The nanobody covered a mostly helical, largely hydrophobic surface of an SCP2 domain-containing protein from Nonomuraea, bordered by loops and a little strand. Every structure and effect described here came from computational prediction, and none was confirmed by experiment.

Target sequence: MLSTFDSADSATSLFGSVFSALAEDRIFSDALRRSGTTLRFIHTNPECRFFISGDGVVTGGEVPEYATLTFTMSSDTAHALWSGQLSFPAGITSGKIRIFGKVSKVLEVMPVLTPVLFLYPKAAAEAGIPVPSN

Starting nanobody: QVQLVESGGGLVQAGGSLRLSCAASGSTFRIDIVGWYRQAPGKQRDFLAVILSDSVIEYADSVKGRFTISRDNAKNTAYLQMNSLKVEDTAVYYCAALDGRNAAPLYWGQGTQVTVSS

Modelled complex:
Amino acid sequence: MLSTFDSADSATSLFGSVFSALAEDRIFSDALRRSGTTLRFIHTNPECRFFISGDGVVTGGEVPEYATLTFTMSSDTAHALWSGQLSFPAGITSGKIRIFGKVSKVLEVMPVLTPVLFLYPKAAAEAGIPVPSN
Amino acid sequence: QVQLVESGGGLVQAGGSLRLSCAASGSTFRIDIVGWYRQAPGKQRDFLAVILSDSVIEYADSVKGRFTISRDNAKNTAYLQMNSLKVEDTAVYYCAALDGRNAAPLYWGQGTQVTVSS
Repeated sequence: MLSTFDSADSATSLFGSVFSALAEDRIFSDALRRSGTTLRFIHTNPECRFFISGDGVVTGGEVPEYATLTFTMSSDTAHALWSGQLSFPAGITSGKIRIFGKVSKVLEVMPVLTPVLFLYPKAAAEAGIPVPSN
Repeated sequence: QVQLVESGGGLVQAGGSLRLSCAASGSTFRIDIVGWYRQAPGKQRDFLAVILSDSVIEYADSVKGRFTISRDNAKNTAYLQMNSLKVEDTAVYYCAALDGRNAAPLYWGQGTQVTVSS
């Protein structure tokens, strides 16, 4: 099996930098605060974890055990998602992305995550991670 | 422009049933992730049900066991089957959906009235 990432540290750094940039967006952070929503992303192969709230991003061992919504996926799936190769609905339907928690919040959260689709390819390219053009 | 259109509302006696439909009109919008909500006069809009896939469905506690959300991909239509209706189910019912083929914004229907008489 081919893997996009060489180490958990590099994956954590890349995804963490992108989520931190998203959390600085006032439209995103205000939306989470207004709805009382927190997000947790749990990746495998390599393992890395992120917690996102209106107050910012927590990574690694300080990530809480629960959030309003938890998304689990492989790090390769996360790469495919944020590089535009896999949509959220397709990932969920295929089982590549699993969701736990208050599923009713999914419809309001997915639109505000859209900026990651622009942030991630640039950050990945700067980190030397292949991103398909176009 | 994409429009979601609800249908199937109307007047029904308590204990009765209605089936609401939500269809997309226009372009190539596909109903993949869809939710149903309702709003009674003077109240906030309440979540009822959401379907992310055939195996990932959530209901509000107030409608569990009485309402069933489903979708028909061939018809590009979502449904809300409402059984054992109560007077307190009286509201305008809305569907909301995301297009599974892109990161389009969340789209809402204009609503359909459901009135449950005692």

Residues are numbered sequentially along each chain, without an antibody numbering scheme. Each step edited the parent sequence, meaning the best design up to that point.

## Step 1: G100K

The binder's Gly100, in CDR3, made a backbone hydrogen bond to the target's Ser87. The predicted effect of G100K on binding was strongly negative. The variant could not be placed reliably on the target, perhaps because a long, positively charged side chain suited this spot poorly.

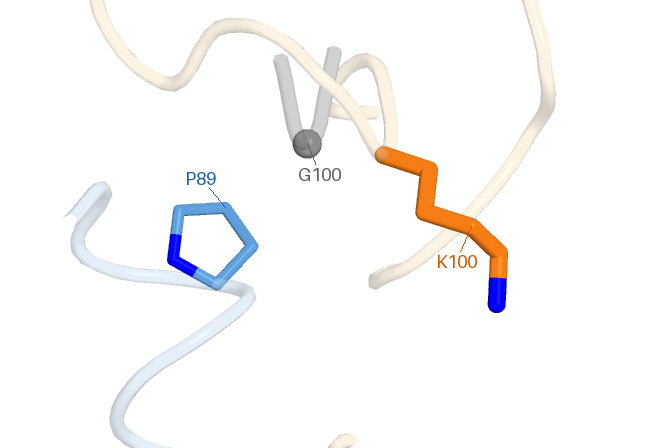
G100K near the target's Pro89, with the old side chain in gray, the new one in orange and target residues in blue. Only one of the repeated predictions is pictured each time, with dashes for its possible hydrogen bonds; the description keeps to bonds found in a majority of the models.

## Step 2: D99V/G100E

This pair replaced Gly100 and its CDR3 neighbor Asp99, which had no stable target contact. In the model, D99V/G100E seemed to leave affinity intact, and the parent sequence stayed. Neither new residue held a contact, and the binder's Val56 lost the target's Val103. In this combination, both glycine and its hydrogen bond appeared dispensable.

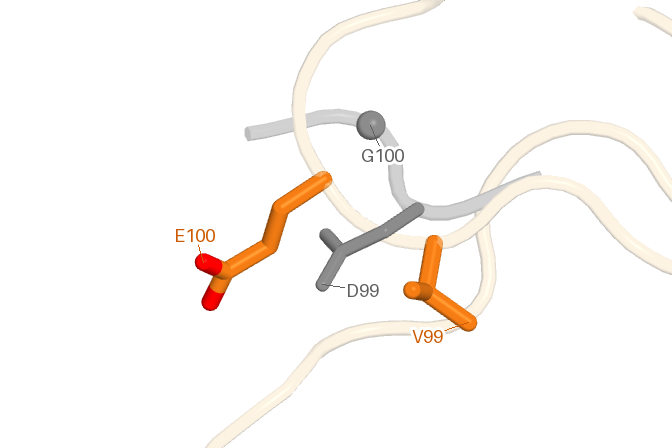
D99V/G100E, with the old binder overlaid on the new pose and no target residue close enough to draw.

## Step 3: G100R

Gly100, with its bond to the target's Ser87, next became arginine. With the parent sequence as the baseline, G100R sharply lowered predicted affinity. No dependable binding arrangement emerged. Since glutamate had been tolerated alongside Val99, positive charge was a likelier problem than size alone.

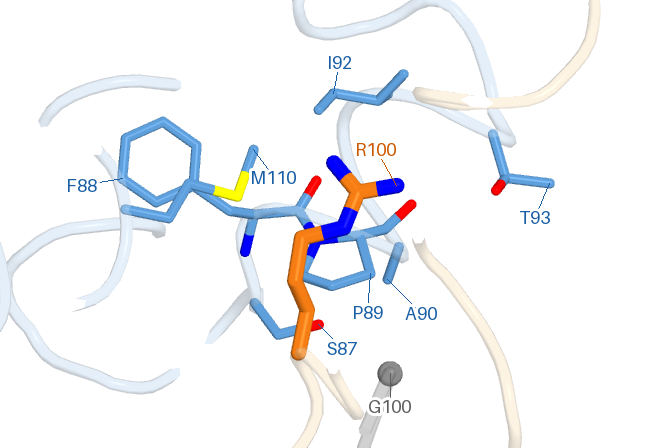
G100R overlaid on the parent's pose, near target residues including Ser87, Phe88 and Pro89.

## Step 4: I33A

Ile33, in CDR1, rested against the target's Pro89 and Leu107. The I33A variant's predicted affinity sank below that of the parent sequence. Alanine only grazed those residues, suggesting that the larger side chain had filled useful hydrophobic space.

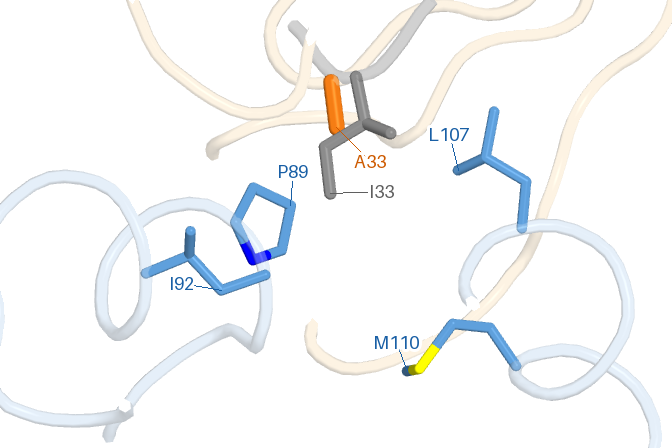
I33A beside the target's Pro89, Ile92, Leu107 and Met110.

## Step 5: I33K/L98R

Ile33 was changed together with CDR3's Leu98, which lay against the target's Leu107 and Met110. What I33K/L98R did to predicted binding was reduce it drastically. The model found no convincing complex. Burying charge against nonpolar side chains was probably costly, though the two edits could not be separated.

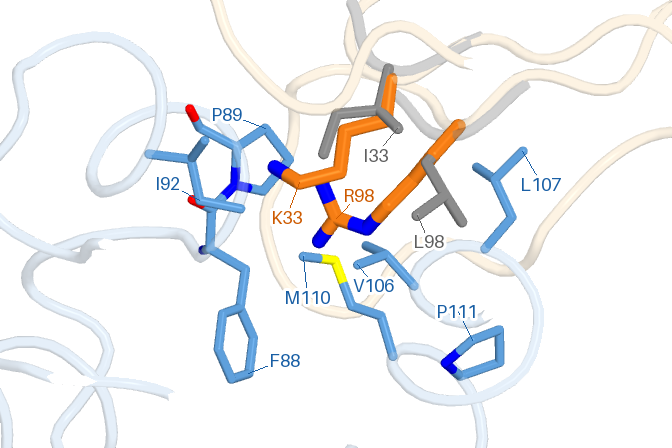
I33K/L98R overlaid on the parent's pose, near target residues including Pro89, Leu107 and Met110.

## Step 6: D99S/A103L

In CDR3, Asp99 had no lasting contact, while Ala103 touched the target's Leu117. The computed effect of D99S/A103L on binding was severely negative. The variant's placement became uncertain. Leucine may have crowded the interface, but this step alone could not assign responsibility.

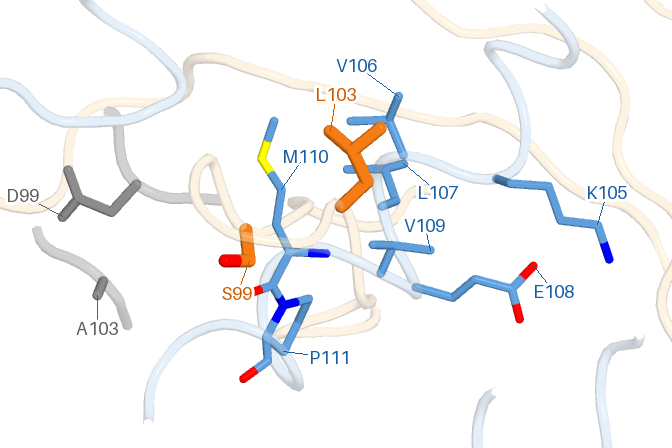
D99S/A103L overlaid on the parent's pose, near target residues including Leu107, Met110 and Pro111.

## Step 7: L52Q

Leu52, in CDR2, nestled against the target's Ile92, Val103 and Val106. L52Q seemed to diminish modelled affinity greatly. No reliable complex was predicted, plausibly because these aliphatic residues offered glutamine's polar amide no hydrogen-bond partner to replace water.

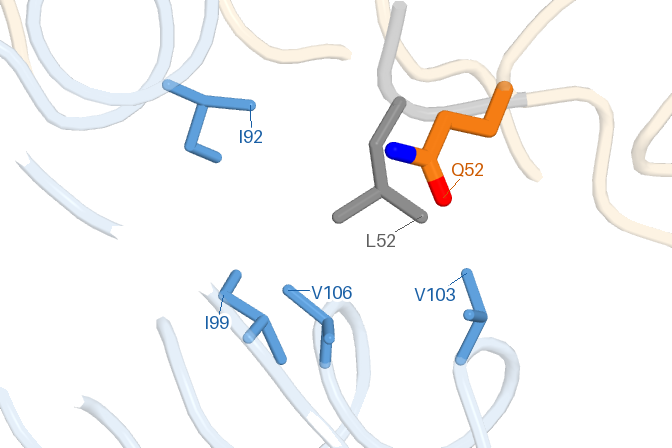
L52Q among the target's Ile92, Ile99, Val103 and Val106.

## Step 8: I31P

Ile31, in CDR1, made no consistent contact with the target. Against the parent sequence, I31P kept predicted affinity about at baseline and was not adopted. Proline made no contact either, and the loop apparently accommodated its restricted backbone.

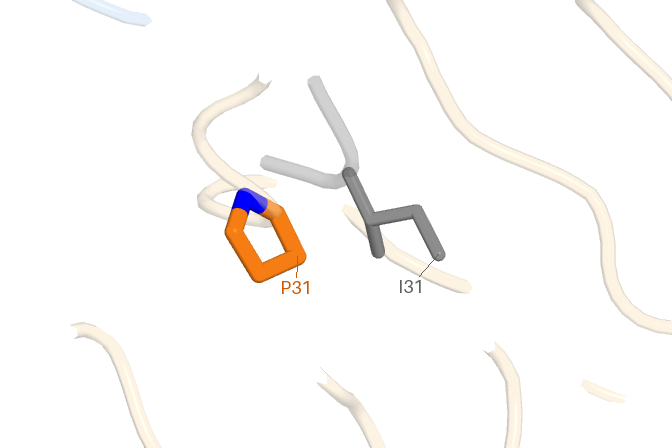
I31P, with no target residue close enough to draw.

## Step 9: A104S

The binder's Ala104, in CDR3, also lacked a steady contact. The A104S variant's predicted affinity rose above that of the parent sequence, and the edit was carried forward. Serine brushed the target's Pro111 and Thr114. A small polar group may have suited this edge, though such faint contacts explained little.

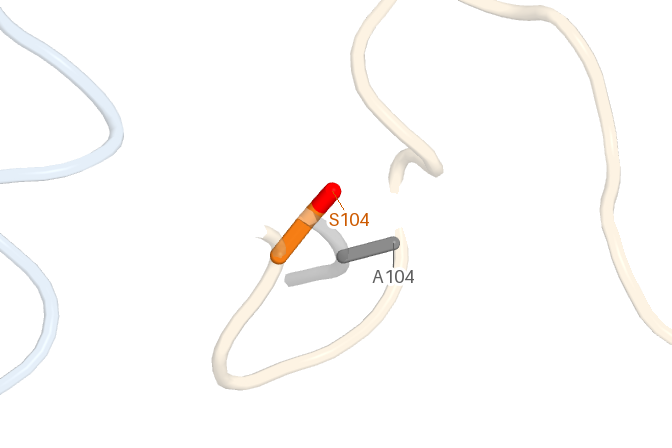
A104S, with no target residue close enough to draw.

## Step 10: D54E/D99S

Neither Asp54 in CDR2 nor Asp99 in CDR3 held on to the target. What D54E/D99S did to predicted binding was improve it, so both edits joined A104S in the parent sequence. Glu54 still made no stable contact, while Ser99 lightly touched the target's Pro89. Removing a charge near that nonpolar ring may have helped, but neither edit was tested alone.

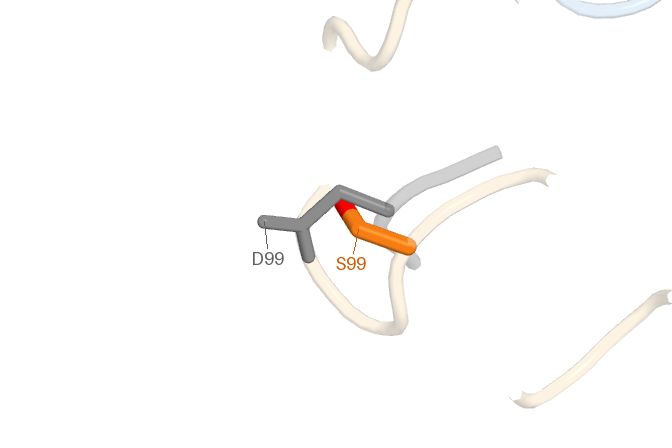
The D99S edit of this pair, with no target residue close enough to draw.

## Step 11: S99F

Ser99, which just reached the target's Pro89, became phenylalanine. The predicted effect of S99F on binding was negative. The ring found no steady partner. The binder's Gly100 lost its bond to the target's Ser87, and its Glu58 lost a salt bridge that the parent made with the target's Lys102. The extra bulk may have shifted the loop and the binder's seating.

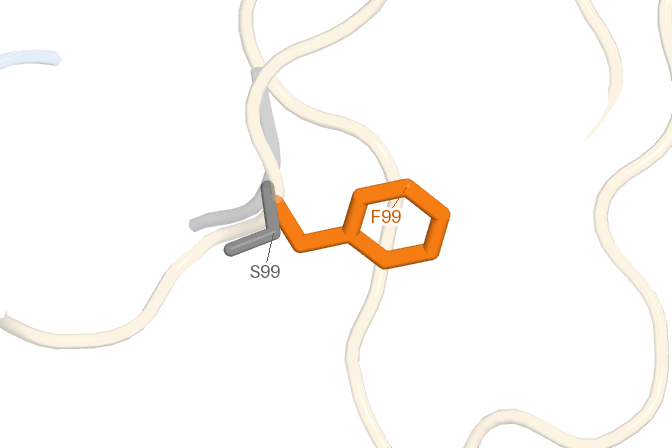
S99F, with no target residue close enough to draw.

## Step 12: L98V

By now the binder's Leu98 contacted the target's Leu107, Met110 and Pro111. L98V seemed to diminish computed affinity. Valine kept the first two contacts but lost Pro111. The binder's Ile33 gained the target's Met110, while framework Tyr37 lost the target's Leu107 and the Glu58 salt bridge disappeared. Leucine's reach apparently mattered as well as its hydrophobicity.

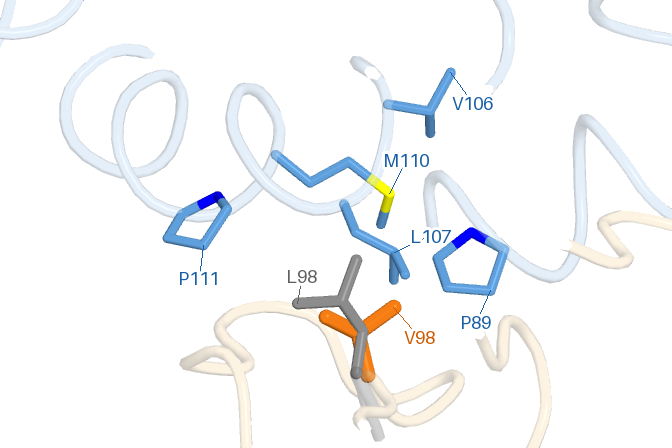
L98V near target residues including Leu107, Met110 and Pro111.

## Step 13: A103L

The binder's Ala103, now skimming the target's Thr114 and Leu117, was changed on its own. Relative to the parent sequence, A103L steeply lowered predicted affinity. As in step 6, no trustworthy placement emerged. Leucine alone was therefore sufficient for the loss here, probably because there was room only for a small side chain.

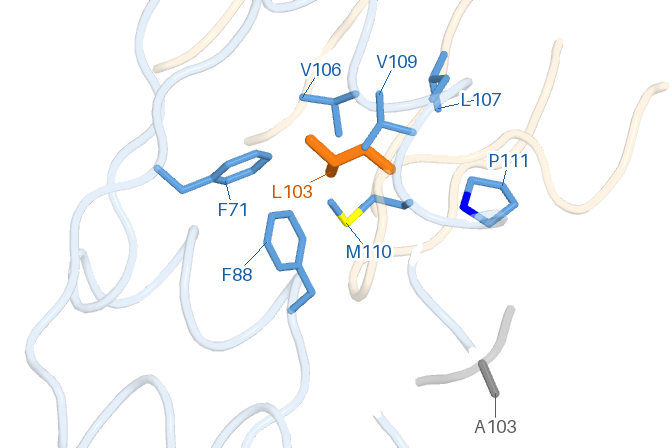
A103L overlaid on the parent's pose, near target residues including Phe88, Met110 and Pro111.

## Step 14: L106I

The binder's Leu106, in CDR3, leaned on the target's Leu107. The L106I variant's predicted affinity fell below that of the parent sequence. Isoleucine kept that contact and added the target's Pro111, so the contacts did not explain the decline. Branching nearer the backbone may have fitted the loop less well.

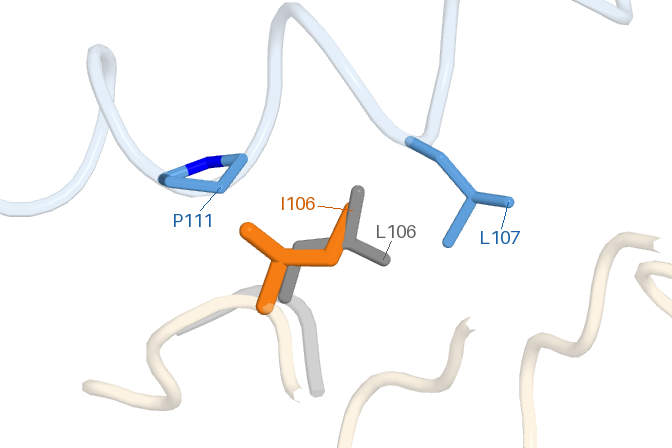
L106I beside the target's Leu107 and Pro111.

## Step 15: P105K

Pro105, in CDR3, made only glancing contact with the target's Pro111. What P105K did to predicted binding was improve it, and the edit entered the parent sequence. Lysine itself held no contact, but the binder's Ala103 settled against the target's Pro89, and the binder's Ser104 gained a backbone hydrogen bond to the target's Thr114. The binder's Ile33 and Leu52 lost the target's Leu107 and Ile92, respectively, and the Glu58 salt bridge went too. Removing proline's constraint may have let CDR3 sit better.

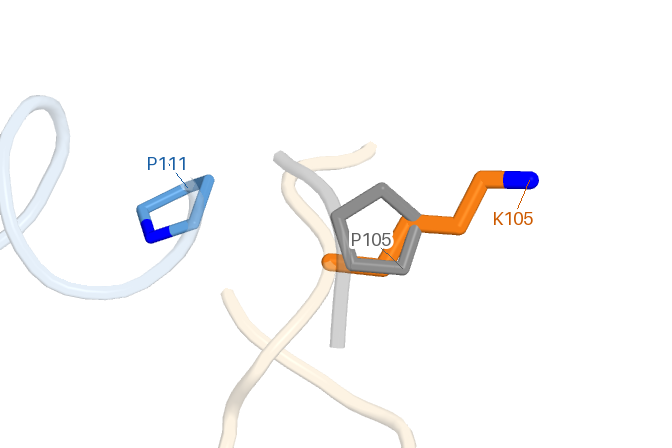
P105K near the target's Pro111.

## Step 16: I31P/N102D

Ile31 still had no stable contact, whereas CDR3's Asn102 hydrogen-bonded to the backbone of the target's Leu81 and Phe88 and touched its Leu117. The predicted effect of I31P/N102D on binding was strongly negative. Neither new residue held a contact, although the binder's Ile33 and Leu52 regained the partners lost in step 15. I31P had been neutral in an earlier parent, so suspicion fell on N102D, without proof. Unlike asparagine, a charged aspartate side chain cannot donate hydrogen bonds to backbone carbonyls.

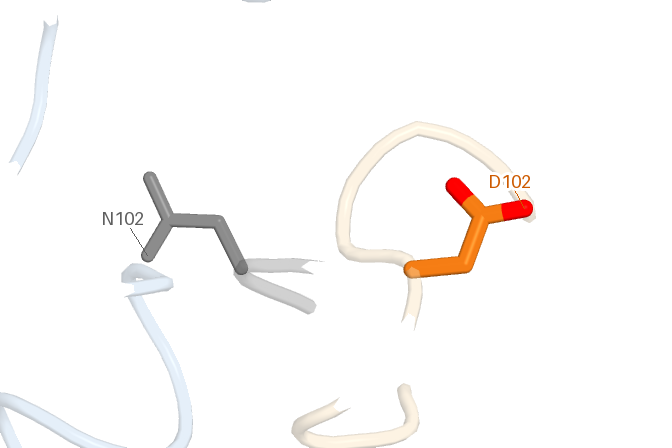
N102D, with the old binder overlaid on the new pose and no target residue close enough to draw.

## The resulting design

The best design was D54E/D99S/A104S/P105K. It had a confidently modelled interface and was predicted to bind far better than the starting nanobody.

Final sequence: QVQLVESGGGLVQAGGSLRLSCAASGSTFRIDIVGWYRQAPGKQRDFLAVILSESVIEYADSVKGRFTISRDNAKNTAYLQMNSLKVEDTAVYYCAALSGRNASKLYWGQGTQVTVSS

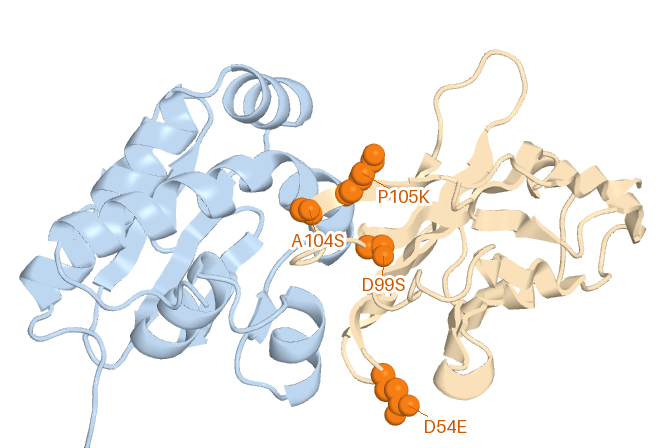
The whole final complex, with the target in pale blue, the binder in pale orange and side chains that differ from the start as orange spheres.

## What this target wants

The predictions favored well-fitted hydrophobic side chains at the center. The binder's Leu52 met the target's Val103 and Val106, Ile33 met the target's Phe88, and Leu98 and Leu106 converged on the target's Leu107. The binder's Asp32, Tyr37, Phe47, Val50 and Val56 added packing, and its Glu58 hydrogen-bonded to the backbone of the target's Val103 and Ser104, but none of these six was varied.

In CDR3, the predictions favored asparagine at 102 for backbone hydrogen bonds, a small residue at 103, serine at 104 and lysine over proline at 105. Serine at 99 was favored together with glutamate at 54. They argued against positive charge at 100, bulk at 99 or 103, and polar, shorter or differently branched replacements in the hydrophobic center. All the retained edits lay at positions with little or no direct contact, so the predicted gains came from adjusting the edges while keeping the central side chains.